A tyrosine at the end of a strand, followed by a run of glycines, marks this site on a bacterial hypervirulence-associated TUDOR domain-containing protein. The binder is an antibody Fv, numbered sequentially along each chain. All structures and binding outcomes here are computed, and none is measured.

Target: MNQYVEWNYGGGTAKGQIKESYKEKVTKTIKGNDVTRNASDDEPAYYIEQEDGDHVLKSESELKDA

Starting design: VH: QVQLVQSGAEVKKPGSSVKVSCKASGGTDSKYYVSWVRQAPGQGLEWMGGIFPIYGTANYAQKFQGRVTITADESTSTAYMELSSLRSEDTAVYYCARDSPLVPQDIFWGQGTLVTVSS VL: DIQMTQSPSSLSASVGDRVTITCRASQSVYRSLNWYQQKPGKAPKLLIYAADELKSGVPSRFSGSGSGTDFTLTISSLQPEDFATYYCQQSGNYPVTFGQGTKVEIK

Modelled complex:
Amino acid sequence: MNQYVEWNYGGGTAKGQIKESYKEKVTKTIKGNDVTRNASDDEPAYYIEQEDGDHVLKSESELKDA
Amino acid sequence: QVQLVQSGAEVKKPGSSVKVSCKASGGTDSKYYVSWVRQAPGQGLEWMGGIFPIYGTANYAQKFQGRVTITADESTSTAYMELSSLRSEDTAVYYCARDSPLVPQDIFWGQGTLVTVSS
Amino acid sequence: DIQMTQSPSSLSASVGDRVTITCRASQSVYRSLNWYQQKPGKAPKLLIYAADELKSGVPSRFSGSGSGTDFTLTISSLQPEDFATYYCQQSGNYPVTFGQGTKVEIK
């Protein structure tokens, strides 16, 4: 759960640390909005914390080094 | 909820430049990406480029590299797109769109700005 | 640049029909694929994000599927307000690119 990962956004590379993992549908409240991923055993979703304390929810196939 | 209001329609001569503004209101998040997308009459959507204002980084579609400049003013929550050396085929509706790196469904579009290039 | 190809370019359908629109990327865009609906004179409206996630407030008759290079938008029972042009859009690799659009017309 402390793995660092990267993903593409805005023409650059974002990164963060995996805090939680899910193998079923998951919804997280981020900036007052519900963000959902349809996770499964073949496509896990990760709740990731960035250095500034912001969070994202990403499927494994959205990540570079997961 | 974020609202994007763009500057008004413009009529321009070939060879001139146009600068379209896109002012955001209602949002508080400083992490966002602004894209510029145009649509010629009867045609599809064409991404021109975008900017990540908090980092100051702009990206451009190769087709527009050298003719388009995209900037942002964080103090006024306004993004700008300037297209130079205008031709008749640049006649289109120009949209700004704002999305969030944190909340992917938070995608907002401006009302569009018609730019007409006529000789 | 990643080319996005939609099929079909247009179709005619009746209210109540099941409509399927496909989008193929020239290389993997992972799950970074949005579907938009656009009506004449209006800005595009987001329907589906992350390939298969329904935006809040969008009717459940809309659904998305796929990952990598092959994606599908499905309207399970077409309604009168669904006659529009639909676009896929990828942001998995910059520059961002759109499909050419699929016009859904009343039969």
């Amino acid at each position: 759960m402390n793995q660092y990962v990267e993903w593409n956004y805005g023409g650059g590379t974002a990164k963060g640390q995996i805090k939680e993992s899910y193998k079923e549908k998951v919804t997280k409240t981020i900036k007052g909005n519900d963000v959902t991923r349809n996770a499964s055993d073949d496509e896990p979703a990760y709740y990731i914390e960035q250095e500034d304390g912001d969070h994202v929810l990403k499927s494994e196939s959205e990540l570079k080094d997961a | 909820q974020v609202q994007l209001v763009q500057s008004g329609a413009e009529v321009k001569k070939p060879g001139s430049s146009v600068k379209v503004s896109c002012k955001a209101s209602g949002g508080t998040d400083s992490k966002y990406y602004v894209s510029w997308v145009r649509q010629a009459p009867g045609q599809g959507l064409e991404w021109m480029g975008g900017i990540f204002p908090i980092y100051g980084t702009a990206n451009y579609a190769q087709k527009f590299q050298g003719r388009v400049t995209i900037t942002a003013d964080e103090s006024t929550s306004t993004a700008y797109m300037e297209l130079s050396s205008l031709r008749s085929e640049d006649t289109a509706v120009y949209y700004c769109a704002r999305d969030s790196p944190l909340v992917p469904q938070d995608i907002f579009w401006g009302q569009g700005t018609l730019v007409t290039v006529s000789s | 640049d990643i080319q996005m190809t939609q099929s079909p370019s247009s179709l005619s359908a009746s209210v109540g029909d099941r409509v399927t629109i496909t989008c193929r990327a020239s290389q993997s865009v992972y799950r970074s694929l949005n579907w938009y609906q656009q009506k004449p004179g209006k800005a595009p409206k987001l329907l589906i994000y992350a390939a298969d996630e329904l935006k809040s407030g969008v009717p459940s008759r809309f659904s998305g599927s796929g990952s990598g290079t092959d994606f599908t938008l499905t309207i399970s029972s077409l309604q009168p307000e669904d006659f529009a042009t639909y676009y896929c859009q990828q942001s998995g690799n910059y520059p961002v690119t759109f499909g050419q659009g699929t016009k859904v017309e009343i039969k």

Binder residues carry a VH or VL label, and unlabelled residues belong to the target. Initially, VH Tyr33, VH Phe52, VH Pro101 and VL Tyr94 surround Tyr9, while VH Asp99 hydrogen-bonds to it.

The first variant, VL Glu53Val, replaces a CDR-L2 glutamate that lies against Thr36 and Arg37 and hydrogen-bonds to Asn38. The complex is predicted to be more stable, making this the current lead. Valine touches only Thr36, but VL Tyr49, VL Ala50 and VL Asp52 gain contacts along the same stretch. A compact side chain may let these neighbors settle closer.

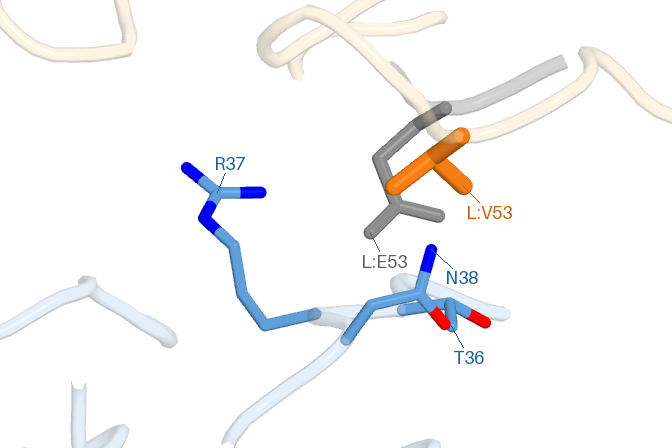
VL Glu53Val beside Thr36, Arg37 and Asn38, with the old side chain gray, the new one orange and target residues blue. Throughout, dashed lines are the polar contacts of just the one model drawn; the text follows the consensus of the predictions, so the two can differ.

VH Val103Ile + VL Arg31Lys alters a CDR-H3 valine touching Ile30, Asn33 and Val35, and a CDR-L1 arginine touching Glu43. Predicted affinity exceeds that of the current lead, and both mutations are kept. The isoleucine meets Lys31 and Asn33, the lysine meets Ser59 and Glu62, and VL Ser32 hydrogen-bonds to Glu62. Either conservative change could be refining the fit.

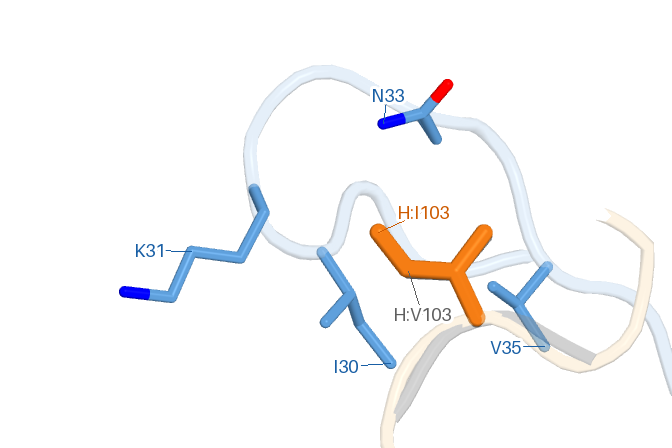
VH Val103Ile with Ile30, Lys31, Asn33 and Val35.

In VL Tyr30Gly + Gly92Trp + Asn93Gly, the original tyrosine rests against Ser61 and Glu62, the glycine grazes Asn8, and the asparagine has no steady contact. This variant likely ranks higher as a binder and becomes the current lead. VL Trp92 covers Glu62, Leu63 and Lys64, and its backbone hydrogen-bonds to Asn8. The broad ring plausibly buries more surface while the new glycines give it room, though their contributions cannot be separated.

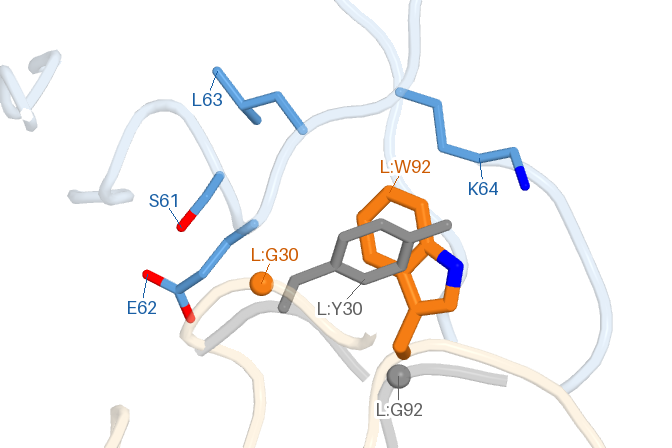
VL Gly92Trp and VL Tyr30Gly near Ser61, Glu62, Leu63 and Lys64.

VH Phe52Ile + VL Trp92Gly + VL Tyr94Gly replaces that tryptophan, a phenylalanine touching Tyr9 and Gly10, and a tyrosine spanning Asn8 to Gly11. The modelled complex is less stable, so the lead stands. Isoleucine retains Tyr9, but both glycines only skim Asn8. Lost aromatic surface is the likely cost, with no single ring identifiable as the cause.

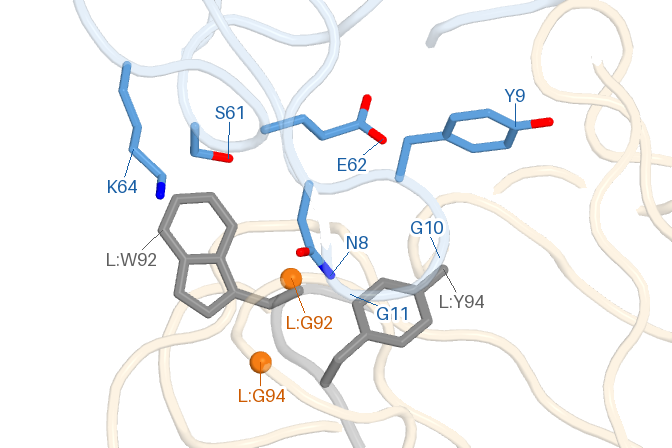
VL Trp92Gly and VL Tyr94Gly with Asn8 to Gly11, Ser61, Glu62 and Lys64.

VH Asp99Val + VL Asp52Pro changes aspartates that hydrogen-bond to Tyr9 and Asn38, respectively. Computed affinity trails the current lead's by a wide margin, and the pair is dropped. Valine finds no steady partner, and proline hardly reaches Asn38. Neither side chain can hydrogen-bond, and proline also lacks a backbone NH, so either substitution could be costly.

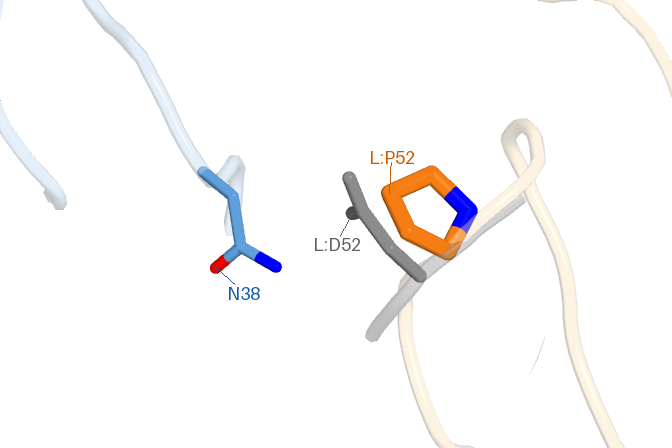
VL Asp52Pro beside Asn38.

VL Gly93Glu adds a side chain at a CDR-L3 position that brushes Asn8. It likely ranks alongside the current lead as a binder and is not adopted. Glutamate makes the same marginal contact, suggesting that its charge finds little to engage.

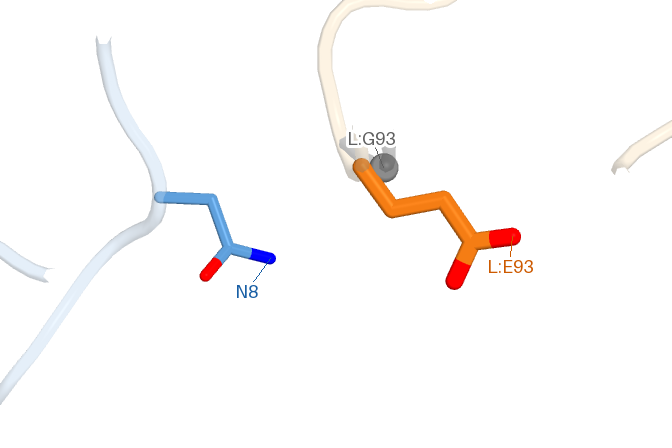
VL Gly93Glu beside Asn8.

VH Asp106Ala shortens a CDR-H3 residue in faint contact with Asn33. The complex is predicted to be about equally stable, leaving the lead unchanged. Alanine has no lasting contact, so the aspartate probably contributes little directly.

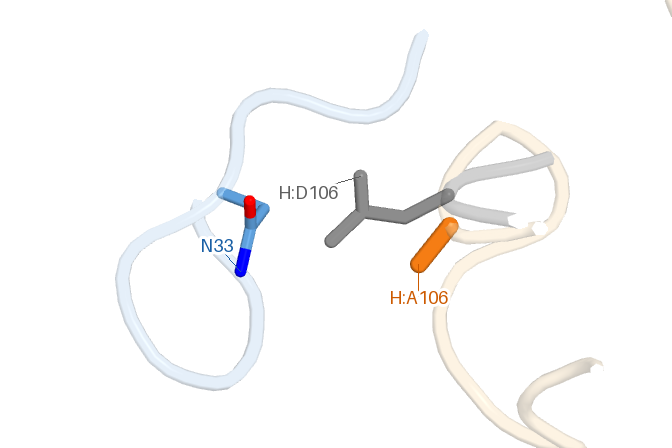
VH Asp106Ala near Asn33.

VH Phe52Met + VL Ala50Ser changes the ring over Tyr9 and Gly10 and an alanine against Arg37. Expected affinity roughly equals that of the current lead, which stays. Methionine keeps only Tyr9, while serine hydrogen-bonds to Arg37 and Glu62. The effects may cancel, or the new bonds may merely replace bonds to water.

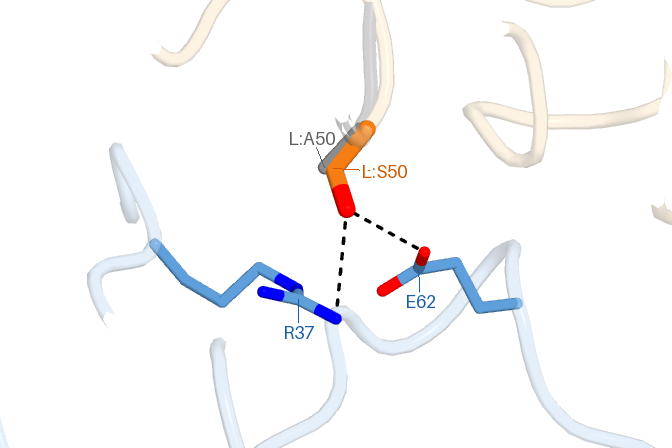
VL Ala50Ser with Arg37 and Glu62.

VL Asp52Glu lengthens the aspartate that bonds to Asn38 through both side chain and backbone. The variant likely ranks below the current lead as a binder and is set aside. Glutamate still touches Asn38 but loses the hydrogen bonds. Since the charge is unchanged, the extra methylene probably spoils the geometry.

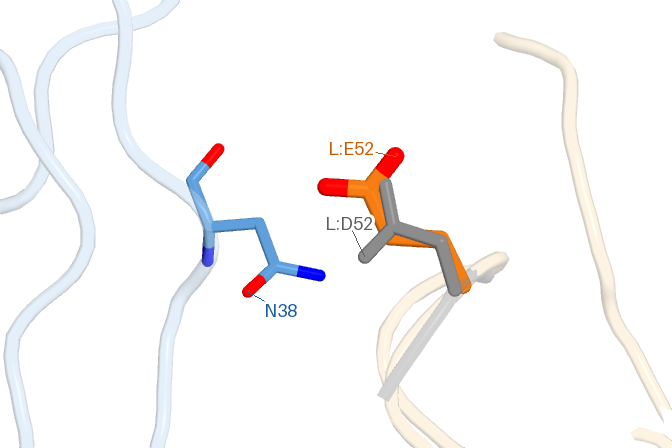
VL Asp52Glu beside Asn38.

VL Ser32Thr adds a methyl group to a residue now only brushing Ser61 and Glu62. The computed complex is about as stable as before, and serine stays. Threonine's contact is just as light, so the methyl seems to fit without adding anything useful.

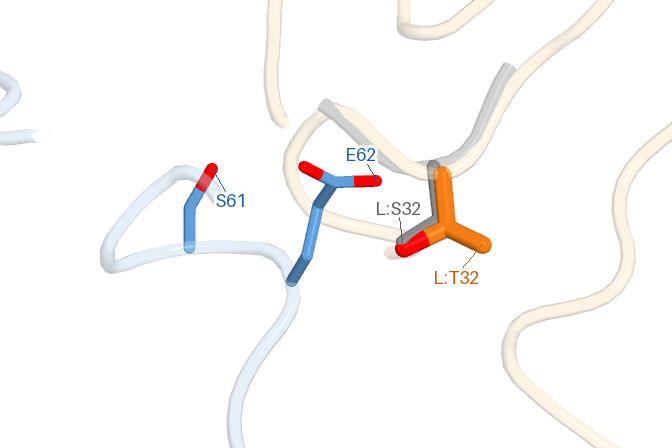
VL Ser32Thr near Ser61 and Glu62.

VH Lys31Ser + VH Tyr33Phe + VL Tyr94Ala alters a lysine salt-bridged to Asp52 and Asp54, a tyrosine over Tyr9 and Gly10, and the tyrosine that hydrogen-bonds to the Gly10 backbone. Predicted affinity about matches the current lead's, and nothing is carried forward. Serine loses the salt bridges, phenylalanine keeps its contacts, and alanine reaches only Gly11. A new bond from VH Asn59 to the Gly10 backbone may compensate, but the contacts do not fully explain this tolerance.

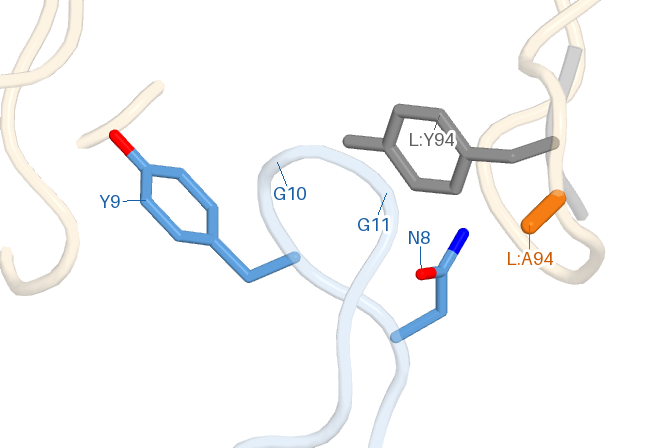
VL Tyr94Ala with Asn8, Tyr9, Gly10 and Gly11.

VL Gly30His places a ring where glycine grazes Ser61. This variant likely ranks far below the current lead as a binder and is discarded. Histidine gains contact with Ser61, while several VH contacts shift. These changes do not readily account for such a drop. Earlier leads carried tyrosine here, but with VL Trp92 present, a ring may crowd the loops.

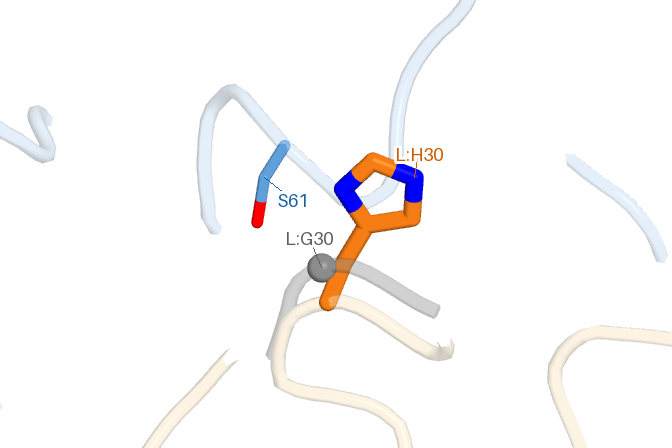
VL Gly30His beside Ser61.

VL Asp52Thr offers a neutral, branched replacement for the aspartate bonded to Asn38. The complex is predicted to be less stable, so aspartate remains. Threonine preserves the hydrogen bonds but fits less closely against Asn38. Together with the glutamate result, this suggests that both shape and charge matter, perhaps because Arg37 is nearby.

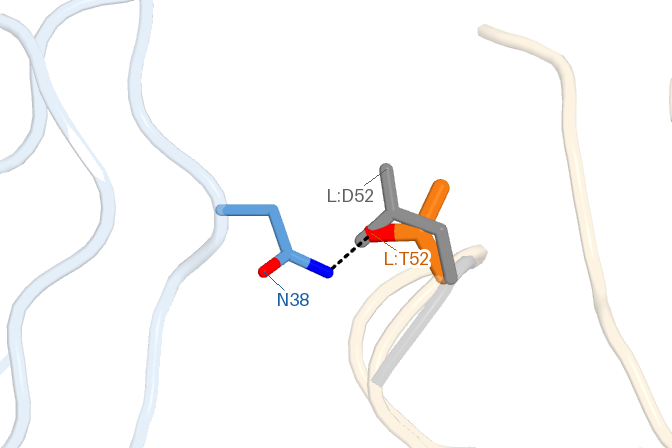
VL Asp52Thr beside Asn38.

VH Lys31Arg + VL Ala50Gly changes the lysine paired with Asp52 and Asp54 and the alanine against Arg37. Modelled affinity is level with that of the current lead, which is retained. Arginine preserves the salt bridges, while glycine only skims Arg37 and Glu62. Apparently either cation serves, and the alanine methyl adds little.

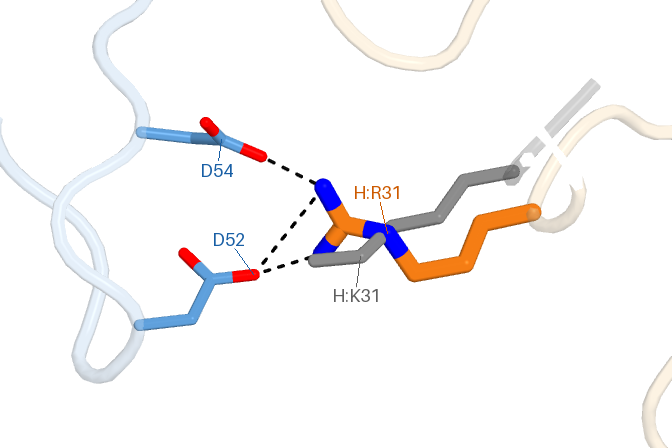
VH Lys31Arg with Asp52 and Asp54.

VL Lys31Gln neutralizes a residue that, in the current lead, touches Glu43 and bonds through its backbone to Ser61. It likely ranks beside the lead as a binder and is not kept. Glutamine holds those contacts and adds a hydrogen bond to Ser59, suggesting that a long polar side chain suffices without a charge.

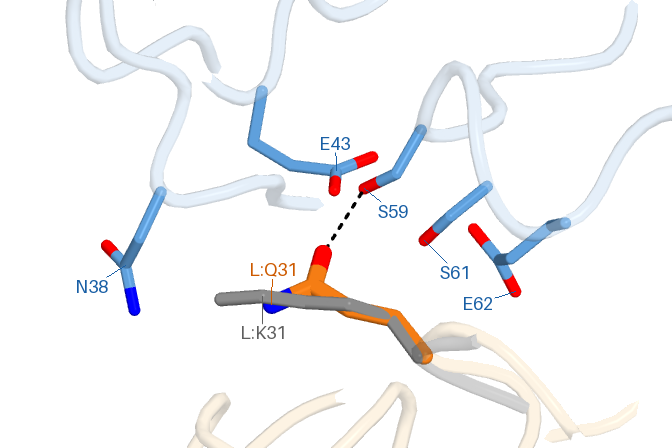
VL Lys31Gln among Asn38, Glu43, Ser59, Ser61 and Glu62.

VL Asp52Ser + Tyr94Gly shrinks the partner of Asn38 and removes the ring spanning Asn8 to Gly11. The predicted complex is less stable, and the lead is unchanged. Serine keeps the hydrogen bonds to Asn38 with looser contact, while glycine only brushes Asn8 and Gly11. Serine's resemblance to threonine could explain the decline, so the cost of losing the ring remains uncertain.

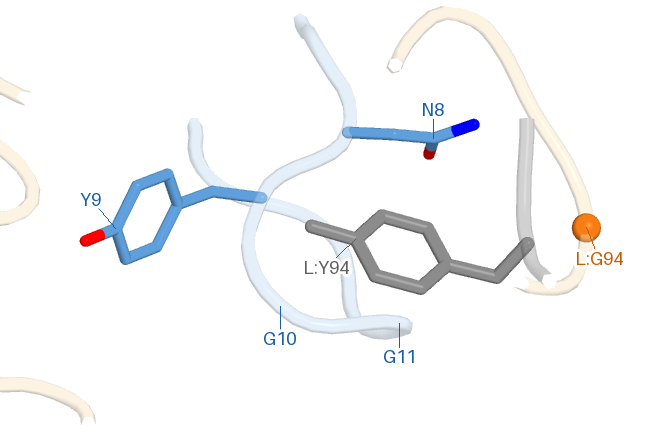
VL Tyr94Gly with Asn8, Tyr9, Gly10 and Gly11.

The best design overall combines VH Val103Ile with VL Tyr30Gly + Arg31Lys + Glu53Val + Gly92Trp + Asn93Gly. It is predicted to bind far better than the start, with a confidently modelled interface.

Final design: VH: QVQLVQSGAEVKKPGSSVKVSCKASGGTDSKYYVSWVRQAPGQGLEWMGGIFPIYGTANYAQKFQGRVTITADESTSTAYMELSSLRSEDTAVYYCARDSPLIPQDIFWGQGTLVTVSS VL: DIQMTQSPSSLSASVGDRVTITCRASQSVGKSLNWYQQKPGKAPKLLIYAADVLKSGVPSRFSGSGSGTDFTLTISSLQPEDFATYYCQQSWGYPVTFGQGTKVEIK

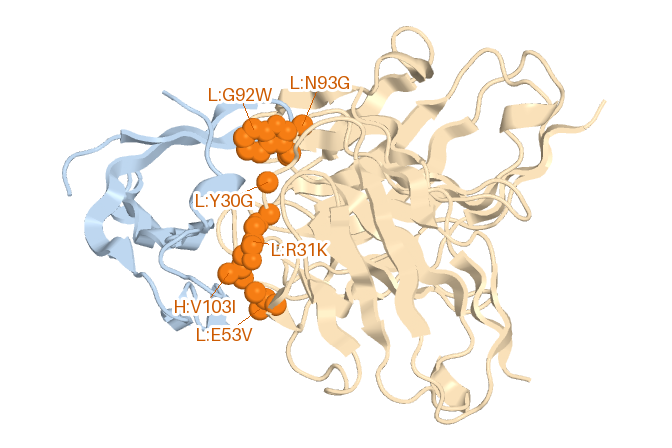
The final complex, with the target pale blue, the binder pale orange and side chains that differ from the start as orange spheres.

For this target, the predictions favor nonpolar cover around Tyr9 and Gly10 from VH positions 33, 52 and 101, with VH Asp99 as a hydrogen-bonding partner, although its role is never isolated. Along Thr36 to Asn38, they favor a compact valine at VL 53 and specifically aspartate at VL 52. They also favor tryptophan at VL 92 over Glu62 to Lys64, paired with glycine at VL 30, and an aliphatic residue at VH 103 near Ile30 and Asn33. VH 31, VH 106 and VL positions 31, 32, 50 and 93 appear more forgiving. The changes to avoid are histidine at VL 30, replacing VL Asp52, and stripping several interface rings together. Extra hydrogen bonds alone do not reliably raise predicted affinity.